# Reading a helical binder against mercuric reductase, one mutant at a time

The surface to cover is a patch with charges of both signs. One target helix offers Asn14, Lys17, His18, Ala21, Asp22 and Glu25. Beside it sit Lys11 and Cys12 in a loop, the end of a second helix (Arg56, Ala57, Ile58), and the loop that follows (Ile59, Asp60, Thr61, Arg62, Tyr63). The target is mercuric reductase from bacteria, an enzyme that converts mercury ions into elemental mercury; the sequence here may be only one of its domains.

Target sequence: MKKRILVEGMKCCNCVKHVKADLEELKGVTSVTVDLDSKTAIIEAVRDIQDNDIKRAIIDTRYQVVSIEEV

The binder is a 94-residue minibinder whose second and third helices face this patch. Helix 2 brings Lys31, Glu38, Glu41 and Asp45. Helix 3 brings a denser row: Asp74, Met78, Arg81, Lys82, Arg84, Lys85, Leu88, Arg89 and Leu92. Many of these pair with an opposite charge on the target, as Lys82 does with Glu25.

Starting binder sequence: QSLAELFREFYILKDQFHRATSSSERMSYLKQMAEVEERMENLHDEQLAEIAQAFGEHEAAVQAFLAEERKRMDAIFMRMRKRRKRLLRALLAQ

Here is the predicted structure of the unmutated complex.
């Protein structure tokens, strides 16, 4: 399973660290790549991970998930 | 402003969060706590940059010190953030 997550509000490298750590805590996730310029996180996992679990994992007062798509 | 003063501000806001009686007030305190966390991370980044500049950023001993200090403080900041996010999730579940 591989999903692309668009996150609005990421403005600095500390935001990248936060989002990466949040997504790595999801059970079954094997790889997380976060790019500040495109505001995109890409996750790979050995099982399907529900969109709501992804949203809950990275919820913060500063930024929000705009979209999640399978790739 | 010092990192110690920012830690104090954070814990005052956390106490106010627990004393608040409305969800609107609690959300406001969580937002303010997040802003203080950002200021802490920025101030710490600035302090490490100043040390690198003052003591020679190419020296192996300086780089080892900066790496260890960054690792230690990142762990503290991440733990604070995880706790605040737990409070945020609980508030949104109401």

All structures and binding effects below are computed, not measured, and any of them could be mistaken. Each mutant is compared with the parent sequence, meaning the best design so far, and replaces it only if predicted to bind better.

## 1. Proline in place of Asp45

Does proline in place of Asp45 impair binding of this binder to the target? Asp45 lies in helix 2, where its side chain hydrogen-bonds to the target's Asn14.

Yes, binding is predicted to be impaired, so the parent sequence stays as it is. Pro45 has no steady contact with the target, although the binder's Asn42 picks up a hydrogen bond to Asn14. The likely reason is that proline fits poorly within a helix, which could disturb the neighbouring contacts too.

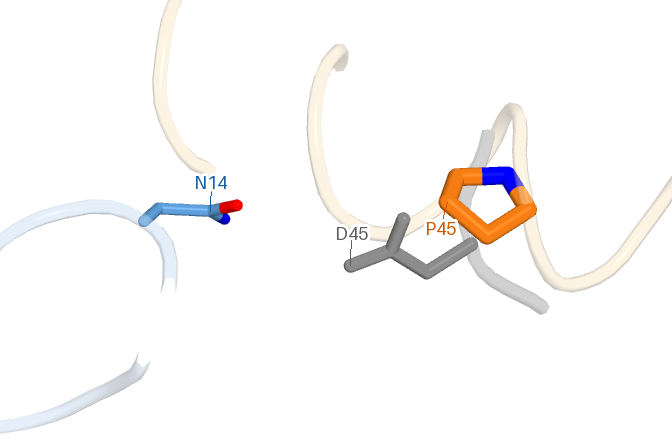
Proline in place of the binder's Asp45, with the old side chain in gray, the new one in orange and the target's Asn14 in blue. These views use one predicted model apiece and draw its polar contacts as dashes; the text goes by what most predictions agree on, which may be fewer bonds.

## 2. Tyrosine in place of Arg81

Is it true that tyrosine in place of Arg81 would leave binding to the target unaffected? Arg81 is central to helix 3. It forms salt bridges with the target's Asp22 and Asp60, hydrogen-bonds to His18 and Tyr63, and packs against His18.

No, binding is predicted to rise, and Tyr81 is carried forward. The new side chain packs against the target's His18, Asp22 and Tyr63 and keeps a hydrogen bond to Asp22. Nearby, Met78 now also packs on Lys17 and Ala21, and Glu41 forms a salt bridge with Arg62, while Asp45 loses its bond to Asn14. A plausible reading is that an aromatic ring suits a spot lined by His18 and Tyr63 better than a charged chain does, even at the cost of two salt bridges.

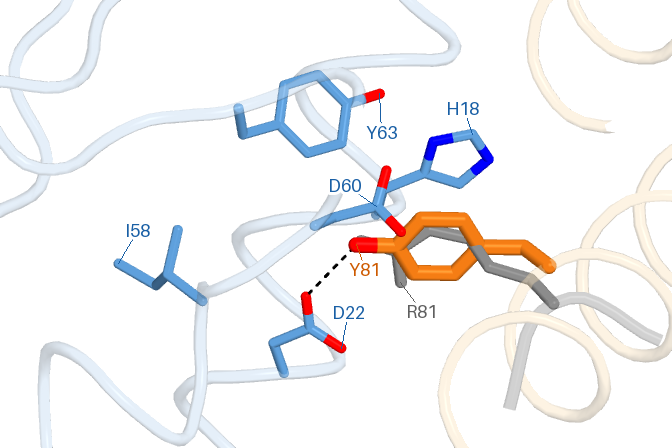
Tyrosine in place of the binder's Arg81, with the target's His18, Asp22, Ile58, Asp60 and Tyr63.

## 3. Alanine in place of Glu35

Would alanine in place of Glu35 disrupt binding to the target? Glu35 is in helix 2 and has no steady contact with the target, so this substitution trims a charged side chain that does no visible work at the interface.

No, binding looks undisturbed in the prediction, at about the parent's level, and the substitution is not kept. Ala35 touches nothing on the target either. The one recorded change is elsewhere: the binder's Arg89 loses a hydrogen bond to the backbone of Ala57. The result fits a position that takes no direct part in the interface.

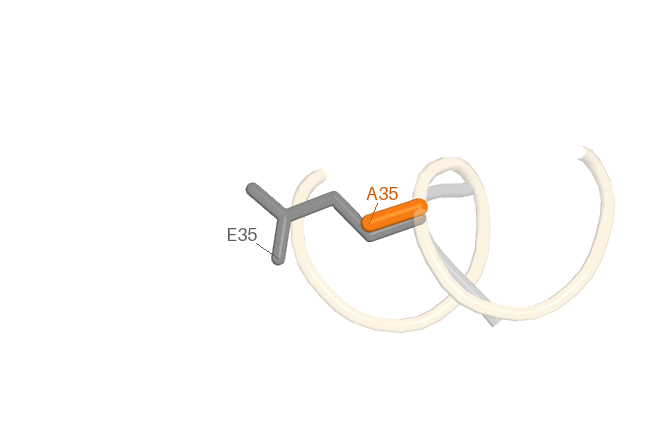
Alanine in place of the binder's Glu35, with no target residue close enough to be drawn.

## 4. Isoleucine, asparagine and tryptophan in place of Leu30, Glu37 and Arg89

I'm deciding whether to order the variant with isoleucine in place of Leu30, asparagine in place of Glu37 and tryptophan in place of Arg89. Does it bind the target better or worse than the parent sequence? In helix 2, Leu30 only grazes the target's Thr61 and Glu37 only grazes Arg62. In helix 3, Arg89 does more, hydrogen-bonding to the backbone of Arg56 and Ala57.

Worse; predicted binding drops by a large margin, and the parent sequence stands. The model finds no placement of this mutant that can be trusted, so its new contacts can't be read. Tryptophan cannot replace arginine's positive charge, which may matter here, but the three substitutions arrive together and the blame can't be divided.

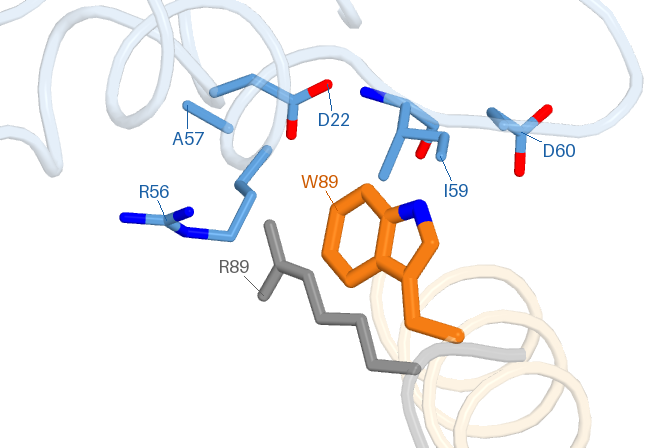
Tryptophan in place of the binder's Arg89, laid onto the earlier design's pose, with the target's Asp22, Arg56, Ala57, Ile59 and Asp60.

## 5. Phenylalanine, arginine and isoleucine in place of Leu30, Glu38 and Lys85

Does the combination of phenylalanine in place of Leu30, arginine in place of Glu38 and isoleucine in place of Lys85 impair binding of this binder to the target? Leu30 again grazes Thr61. Glu38, in helix 2, forms a salt bridge with the target's Lys11. Lys85, in helix 3, packs on Asp22, forms a salt bridge with it, and hydrogen-bonds to the backbone of Ala57 and Ile59.

Yes, binding is predicted to be severely impaired, and nothing is carried forward. Once more the modelled complex is too uncertain to show what the new side chains touch. Two charged partners are removed at once, and Arg38 would bring a positive charge towards the positive Lys11. That probably hurts, though no single substitution is isolated.

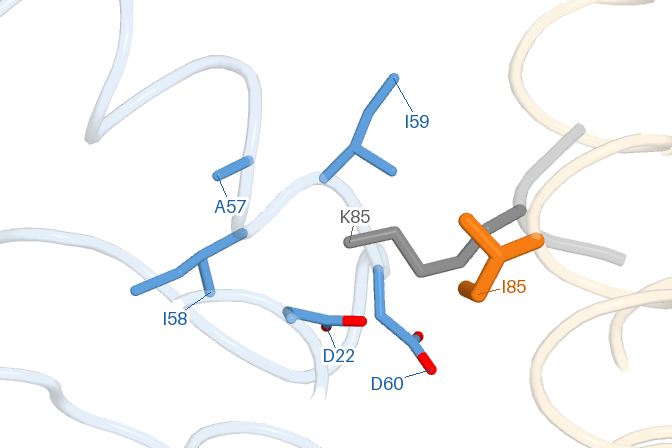
Isoleucine in place of the binder's Lys85, with the target's Asp22, Ala57, Ile58, Ile59 and Asp60.

## 6. Histidine, tyrosine and histidine in place of Lys31, Lys85 and Leu88

Is it true that histidine in place of Lys31, tyrosine in place of Lys85 and histidine in place of Leu88 would together leave binding to the target unaffected? Lys31 packs on the target's Thr61, and Leu88 packs on Asp60. Lys85 holds Asp22 by a salt bridge and reaches the backbone of Ala57 and Ile59.

No, binding is predicted to drop, and the parent sequence remains. This time the complex can be read. His31 hardly meets Thr61. Tyr85 packs on Asp22, Glu25 and Ile59 and still bonds to the backbone of Ala57, but has no salt bridge. His88 packs on Ile59 instead of Asp60. Elsewhere, Glu38 gains a salt bridge with Arg62 while Glu41 loses its own. Losing the positive charge beside Asp22 is one likely cost, though the three changes can't be separated.

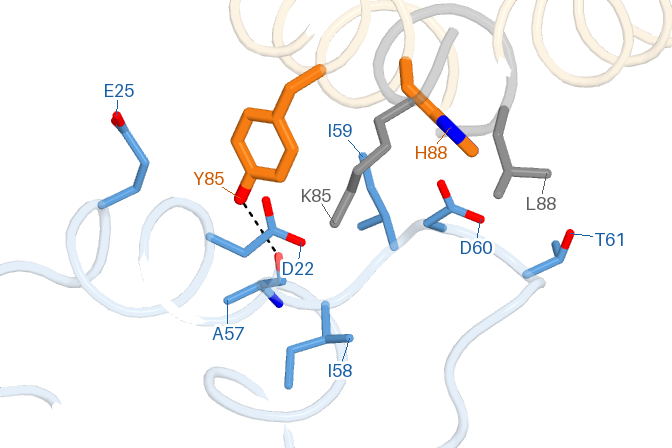
Tyrosine in place of the binder's Lys85 and histidine in place of its Leu88, with the target's Asp22, Glu25, Ala57, Ile58, Ile59, Asp60 and Thr61.

## 7. Asparagine and glutamine in place of Glu41 and Leu88

Would asparagine in place of Glu41, combined with glutamine in place of Leu88, disrupt binding to the target? Glu41 packs on the target's Asn14 and forms a salt bridge with Arg62. Leu88 packs on Asp60.

Yes, binding is predicted to be badly disrupted, and both substitutions are dropped. No reliable placement emerges for the mutant, so its contacts stay unknown. Asparagine has no charge to offer Arg62, and glutamine swaps an apolar side chain for a polar one. Either change could contribute; the pair doesn't say which matters more.

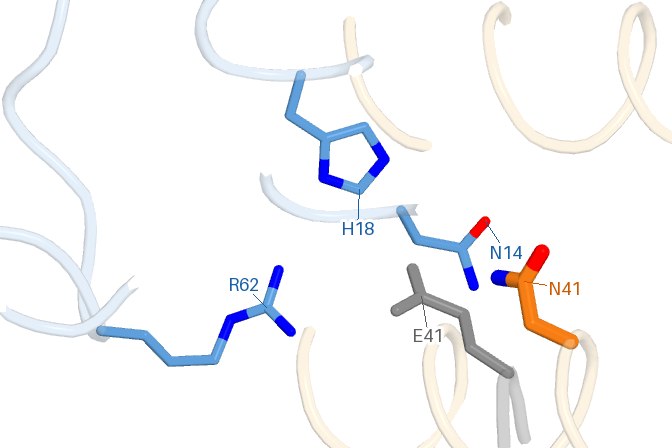
Asparagine in place of the binder's Glu41, with the target's Asn14, His18 and Arg62.

## 8. Arginine and isoleucine in place of Ile12 and Lys31

I'm deciding whether to order the variant with arginine in place of Ile12 and isoleucine in place of Lys31. Does it bind the target better or worse than the parent sequence? Ile12 is in helix 1 and has no steady contact with the target. Lys31, in helix 2, packs on Thr61.

Better; binding is predicted to improve, and both Arg12 and Ile31 are carried forward. Arg12 still touches nothing on the target, while Ile31 packs on Thr61 as the lysine did. Glu38 gains a salt bridge with Arg62, and Lys85 loses its bond to the backbone of Ile59. Isoleucine may suit Thr61 because it packs without bringing a charge, but the pair is tested together, so Arg12 could also have a share.

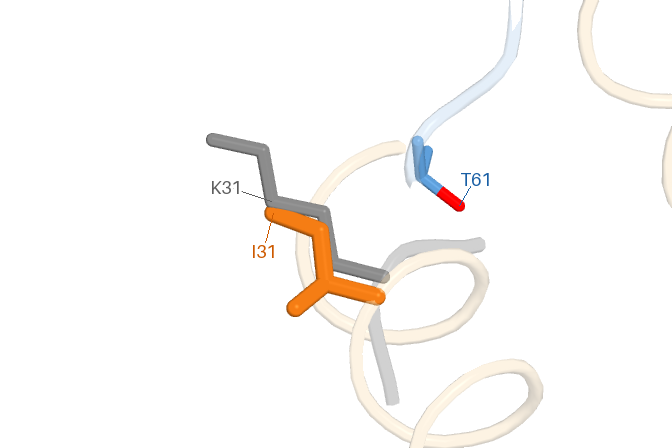
Isoleucine in place of the binder's Lys31, with the target's Thr61.

## 9. Proline, alanine and glutamate in place of Arg8, Glu35 and Arg83

Does the set of proline in place of Arg8, alanine in place of Glu35 and glutamate in place of Arg83 impair binding of this binder to the target? The three sit in helices 1, 2 and 3 respectively, and none has a steady contact with the target.

No; binding is predicted to stay intact, about level with the parent sequence, which is kept. The new side chains also make no steady contact. Lys85 gains hydrogen bonds to the backbone of Ile58 and Ile59, and Arg89 gains a salt bridge with Glu25, yet the prediction hardly moves. Extra contacts in a model don't always mean a better rank.

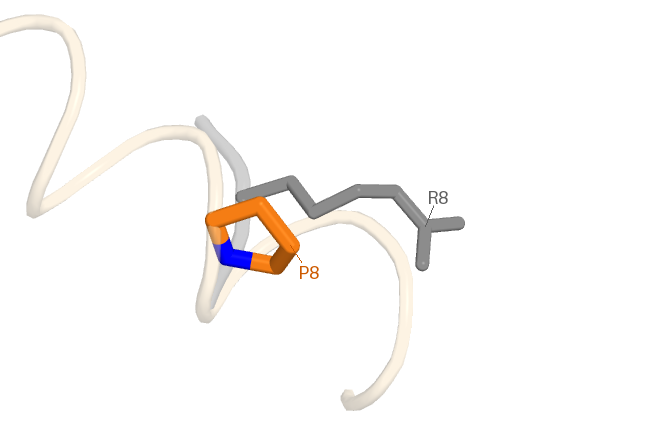
Proline in place of the binder's Arg8, with no target residue close enough to be drawn.

## 10. Proline in place of Glu57

Is it true that proline in place of Glu57 would leave binding to the target unaffected? Glu57 lies in a loop of the binder and has no steady contact with the target.

Yes, binding is predicted to be essentially unaffected, and the parent sequence stays. Pro57 is equally remote from the target. Lys85 gains a bond to the backbone of Ile59, while Asp74 no longer packs on Lys17. Proline is generally easier to fit in a loop than within a helix, which may be why this one does no harm.

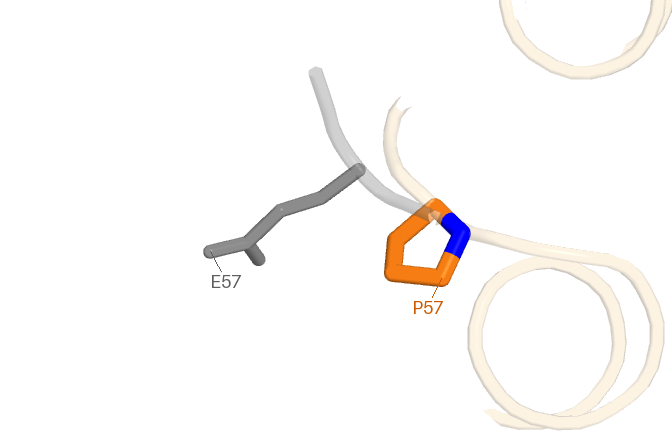
Proline in place of the binder's Glu57, with no target residue close enough to be drawn.

## 11. Valine in place of Leu92

Would valine in place of Leu92 disrupt binding to the target? Leu92 is near the end of helix 3, where it makes only marginal contact with the target's Ile59.

Yes, binding is predicted to be disrupted, so leucine stays. Val92 has no steady contact with the target, even though Lys85 gains a bond to the backbone of Ile59. Valine is apolar like leucine but shorter, so lost reach is a reasonable guess. The contact was slight to begin with, so it may not be the whole explanation.

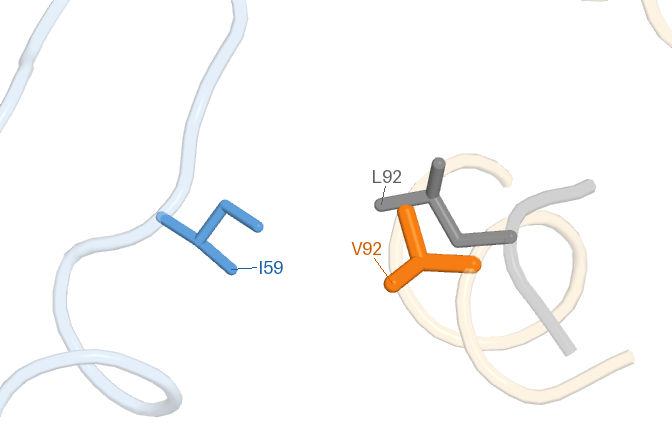
Valine in place of the binder's Leu92, with the target's Ile59.

## 12. Arginine in place of Lys71

I'm deciding whether to order the variant with arginine in place of Lys71. Does it bind the target better or worse than the parent sequence? Lys71 belongs to helix 3 but has no steady contact with the target.

Neither; it is predicted to bind about the same, and the substitution is not adopted. Arg71 makes no steady contact either. The positive charge is preserved at a position away from the interface, so little change is to be expected.

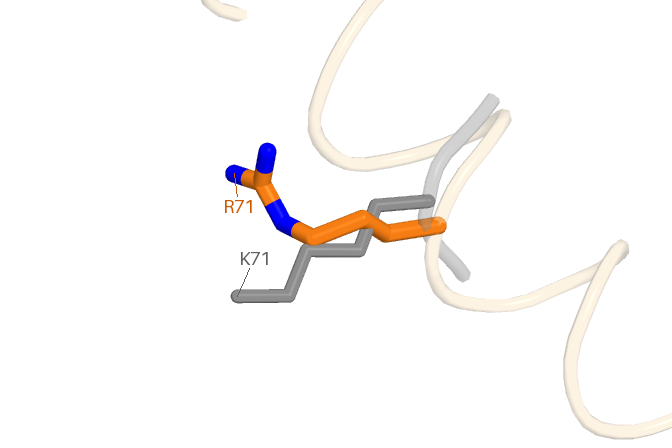
Arginine in place of the binder's Lys71, with no target residue close enough to be drawn.

## 13. Isoleucine in place of Glu69

Does isoleucine in place of Glu69 impair binding of this binder to the target? Glu69 is in helix 3, again without steady contact with the target. This is a more drastic swap than the last, from a negative charge to an apolar side chain.

No; binding is predicted to be left intact, at about the parent's level, and the parent sequence is retained. Ile69 does not meet the target. Even a large change of chemistry seems to matter little to binding here, probably because the position lies outside the interface.

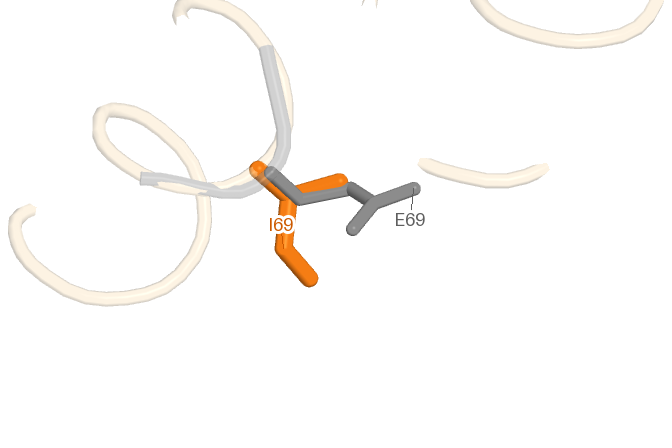
Isoleucine in place of the binder's Glu69, with no target residue close enough to be drawn.

## 14. Alanine, arginine and alanine in place of Glu35, Tyr81 and Leu87

Is it true that alanine in place of Glu35, arginine in place of Tyr81 and alanine in place of Leu87 would together leave binding to the target unaffected? Glu35 and Leu87 have no steady contact with the target. Tyr81 packs on His18, Asp22, Asp60 and Tyr63 and hydrogen-bonds to Asp22.

No, binding is predicted to drop sharply, and the parent sequence holds. Arg81 packs on His18 and regains salt bridges with Asp22 and Asp60, but its packing on Tyr63 is gone. Glu41 and Asp45 gain hydrogen bonds to His18 and Asn14, while Glu37 and Glu41 lose salt bridges with Arg62. Losing the aromatic ring is a likely cause, in line with trial 2, though the Leu87 change may add to the damage.

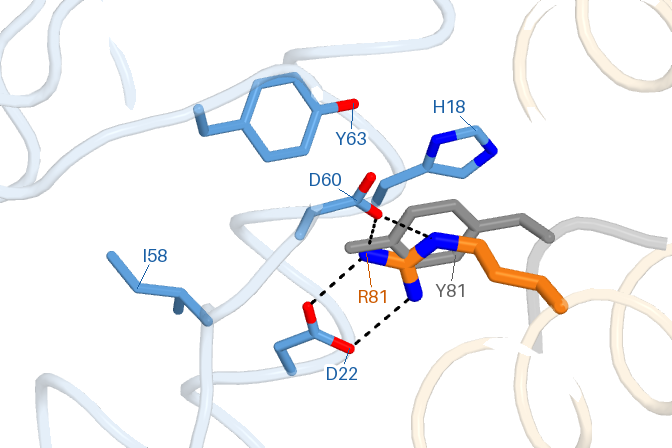
Arginine in place of the binder's Tyr81, with the target's His18, Asp22, Ile58, Asp60 and Tyr63.

## 15. Glycine, asparagine and glutamate in place of Ala34, His44 and Arg83

Would glycine in place of Ala34, asparagine in place of His44 and glutamate in place of Arg83 disrupt binding to the target? Ala34, in helix 2, packs on the target's Arg62. His44, also in helix 2, and Arg83, in helix 3, have no steady contact with the target.

No, the trio is predicted to enhance binding, and all three substitutions are carried forward. Gly34 makes only slight contact with Thr61 and Arg62, and the other two new residues stay clear of the target. Lys85 gains hydrogen bonds to the backbone of Ile58 and Ile59, but the same gains accompany no improvement in trial 9. The contacts therefore don't explain the result, and no one substitution can claim it.

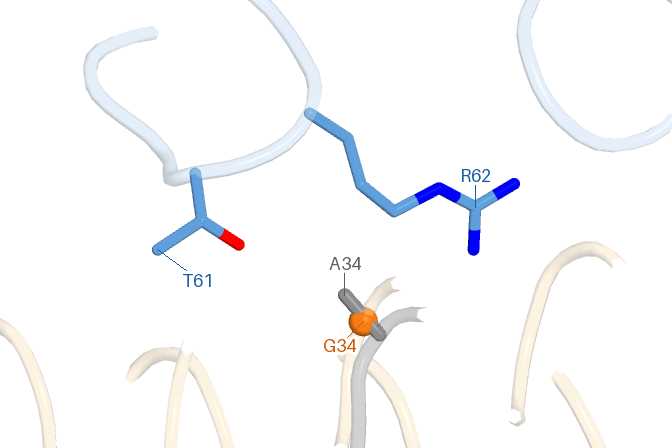
Glycine in place of the binder's Ala34, with the target's Thr61 and Arg62.

## 16. Lysine, arginine and asparagine in place of Ile31, Tyr81 and Ala93

I'm deciding whether to order the variant with lysine in place of Ile31, arginine in place of Tyr81 and asparagine in place of Ala93. Does it bind the target better or worse than the parent sequence? Ile31 packs on Thr61, and Tyr81 packs on His18, Asp22, Asp60 and Tyr63. Ala93, near the end of helix 3, has no steady contact.

Worse; predicted binding falls a long way, and the parent sequence is unchanged. Lys31 still packs on Thr61. Arg81 forms salt bridges with Asp22 and Asp60, but it also sits close to the target's Arg62, a like charge. Met78 no longer packs on Lys17 or His18, and Glu38 loses its salt bridge with Lys11. Exchanging the ring for a positive charge near Arg62 is a likely part of the loss, with the other two substitutions still in play.

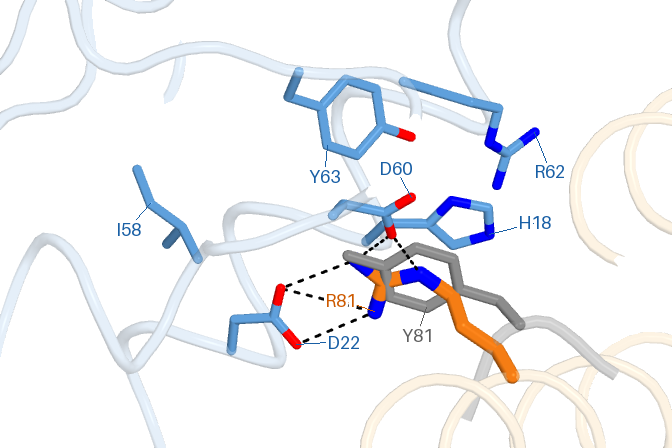
Arginine in place of the binder's Tyr81, with the target's His18, Asp22, Ile58, Asp60, Arg62 and Tyr63.

## 17. Glutamate and valine in place of Phe77 and Lys85

Does glutamate in place of Phe77, together with valine in place of Lys85, impair binding of this binder to the target? Phe77, in helix 3, lightly touches Asn14 and His18. Lys85 forms a salt bridge with Asp22, packs on it, and hydrogen-bonds to the backbone of Ala57, Ile58 and Ile59.

Yes, binding is predicted to be gravely impaired, and neither substitution is kept. The model gives no dependable pose from which to read new contacts. Valine can supply neither lysine's charge nor its hydrogen bonds, a probable cost, but the loss of aromatic Phe77 may count as well.

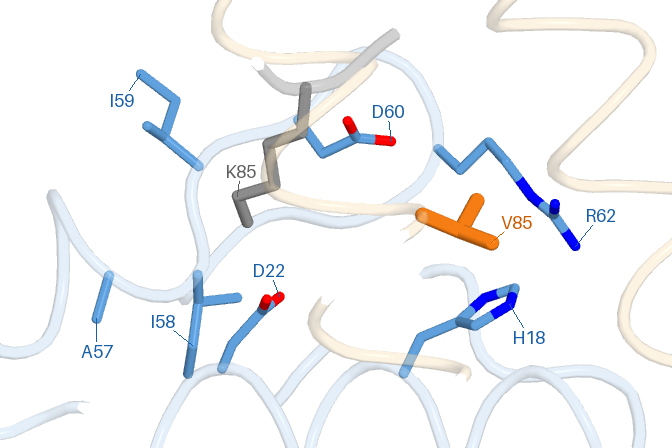
Valine in place of the binder's Lys85, laid onto the earlier design's pose, with the target's His18, Asp22, Ala57, Ile58, Ile59, Asp60 and Arg62.

## What this target wants from a binder

The best design is the mutant from trial 15, predicted to bind far better than the starting one. It differs from the start by Arg12, Ile31, Gly34, Asn44, Tyr81 and Glu83.

Final binder sequence: QSLAELFREFYRLKDQFHRATSSSERMSYLIQMGEVEERMENLNDEQLAEIAQAFGEHEAAVQAFLAEERKRMDAIFMRMYKERKRLLRALLAQ

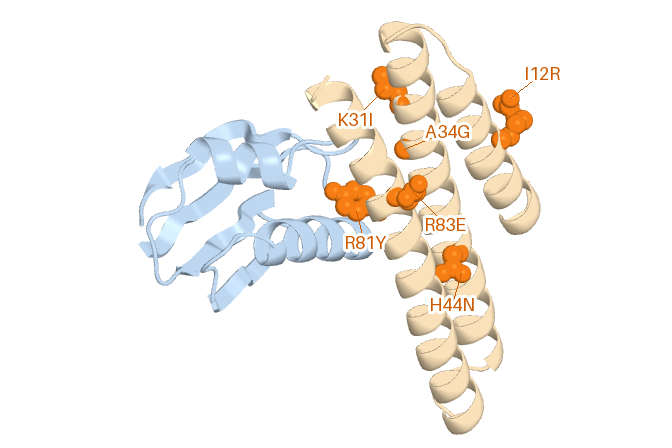
The whole final complex, with the target in pale blue, the binder in pale orange, and the side chains that differ from the start as orange spheres.

The predictions favor helix 3 as the backbone of the interface. Position 81 gives the clearest lesson: tyrosine, packed among His18, Asp22, Asp60 and Tyr63, is preferred to arginine. The single swap to tyrosine helps, and both mutants that reverse it fare far worse, though in mixed company. Position 85 appears to want lysine, which answers Asp22 and reaches the backbone of residues 57 to 59. Isoleucine, tyrosine and valine all appear there in losing mutants, but never alone. Leucine is favored at 92, where valine alone does worse, and probably at 88, where histidine and glutamine appear only in losing combinations.

On helix 2, the predictions favor acidic side chains at 37, 38 and 41, facing the positive Arg62 and, from 38, Lys11. Here too the evidence comes from combinations. An apolar isoleucine at 31 looks suited to Thr61, with the same caution.

What to avoid is proline at position 45 within helix 2, and positive charge on the binder close to Lys11 or Arg62. Positions 35, 57, 69 and 71, away from the target, tolerate the single changes tried, so they offer freedom but little predicted gain. Finally, a longer list of contacts is not a reliable guide by itself: the arginine mutants at 81 gain salt bridges and are still predicted to lose.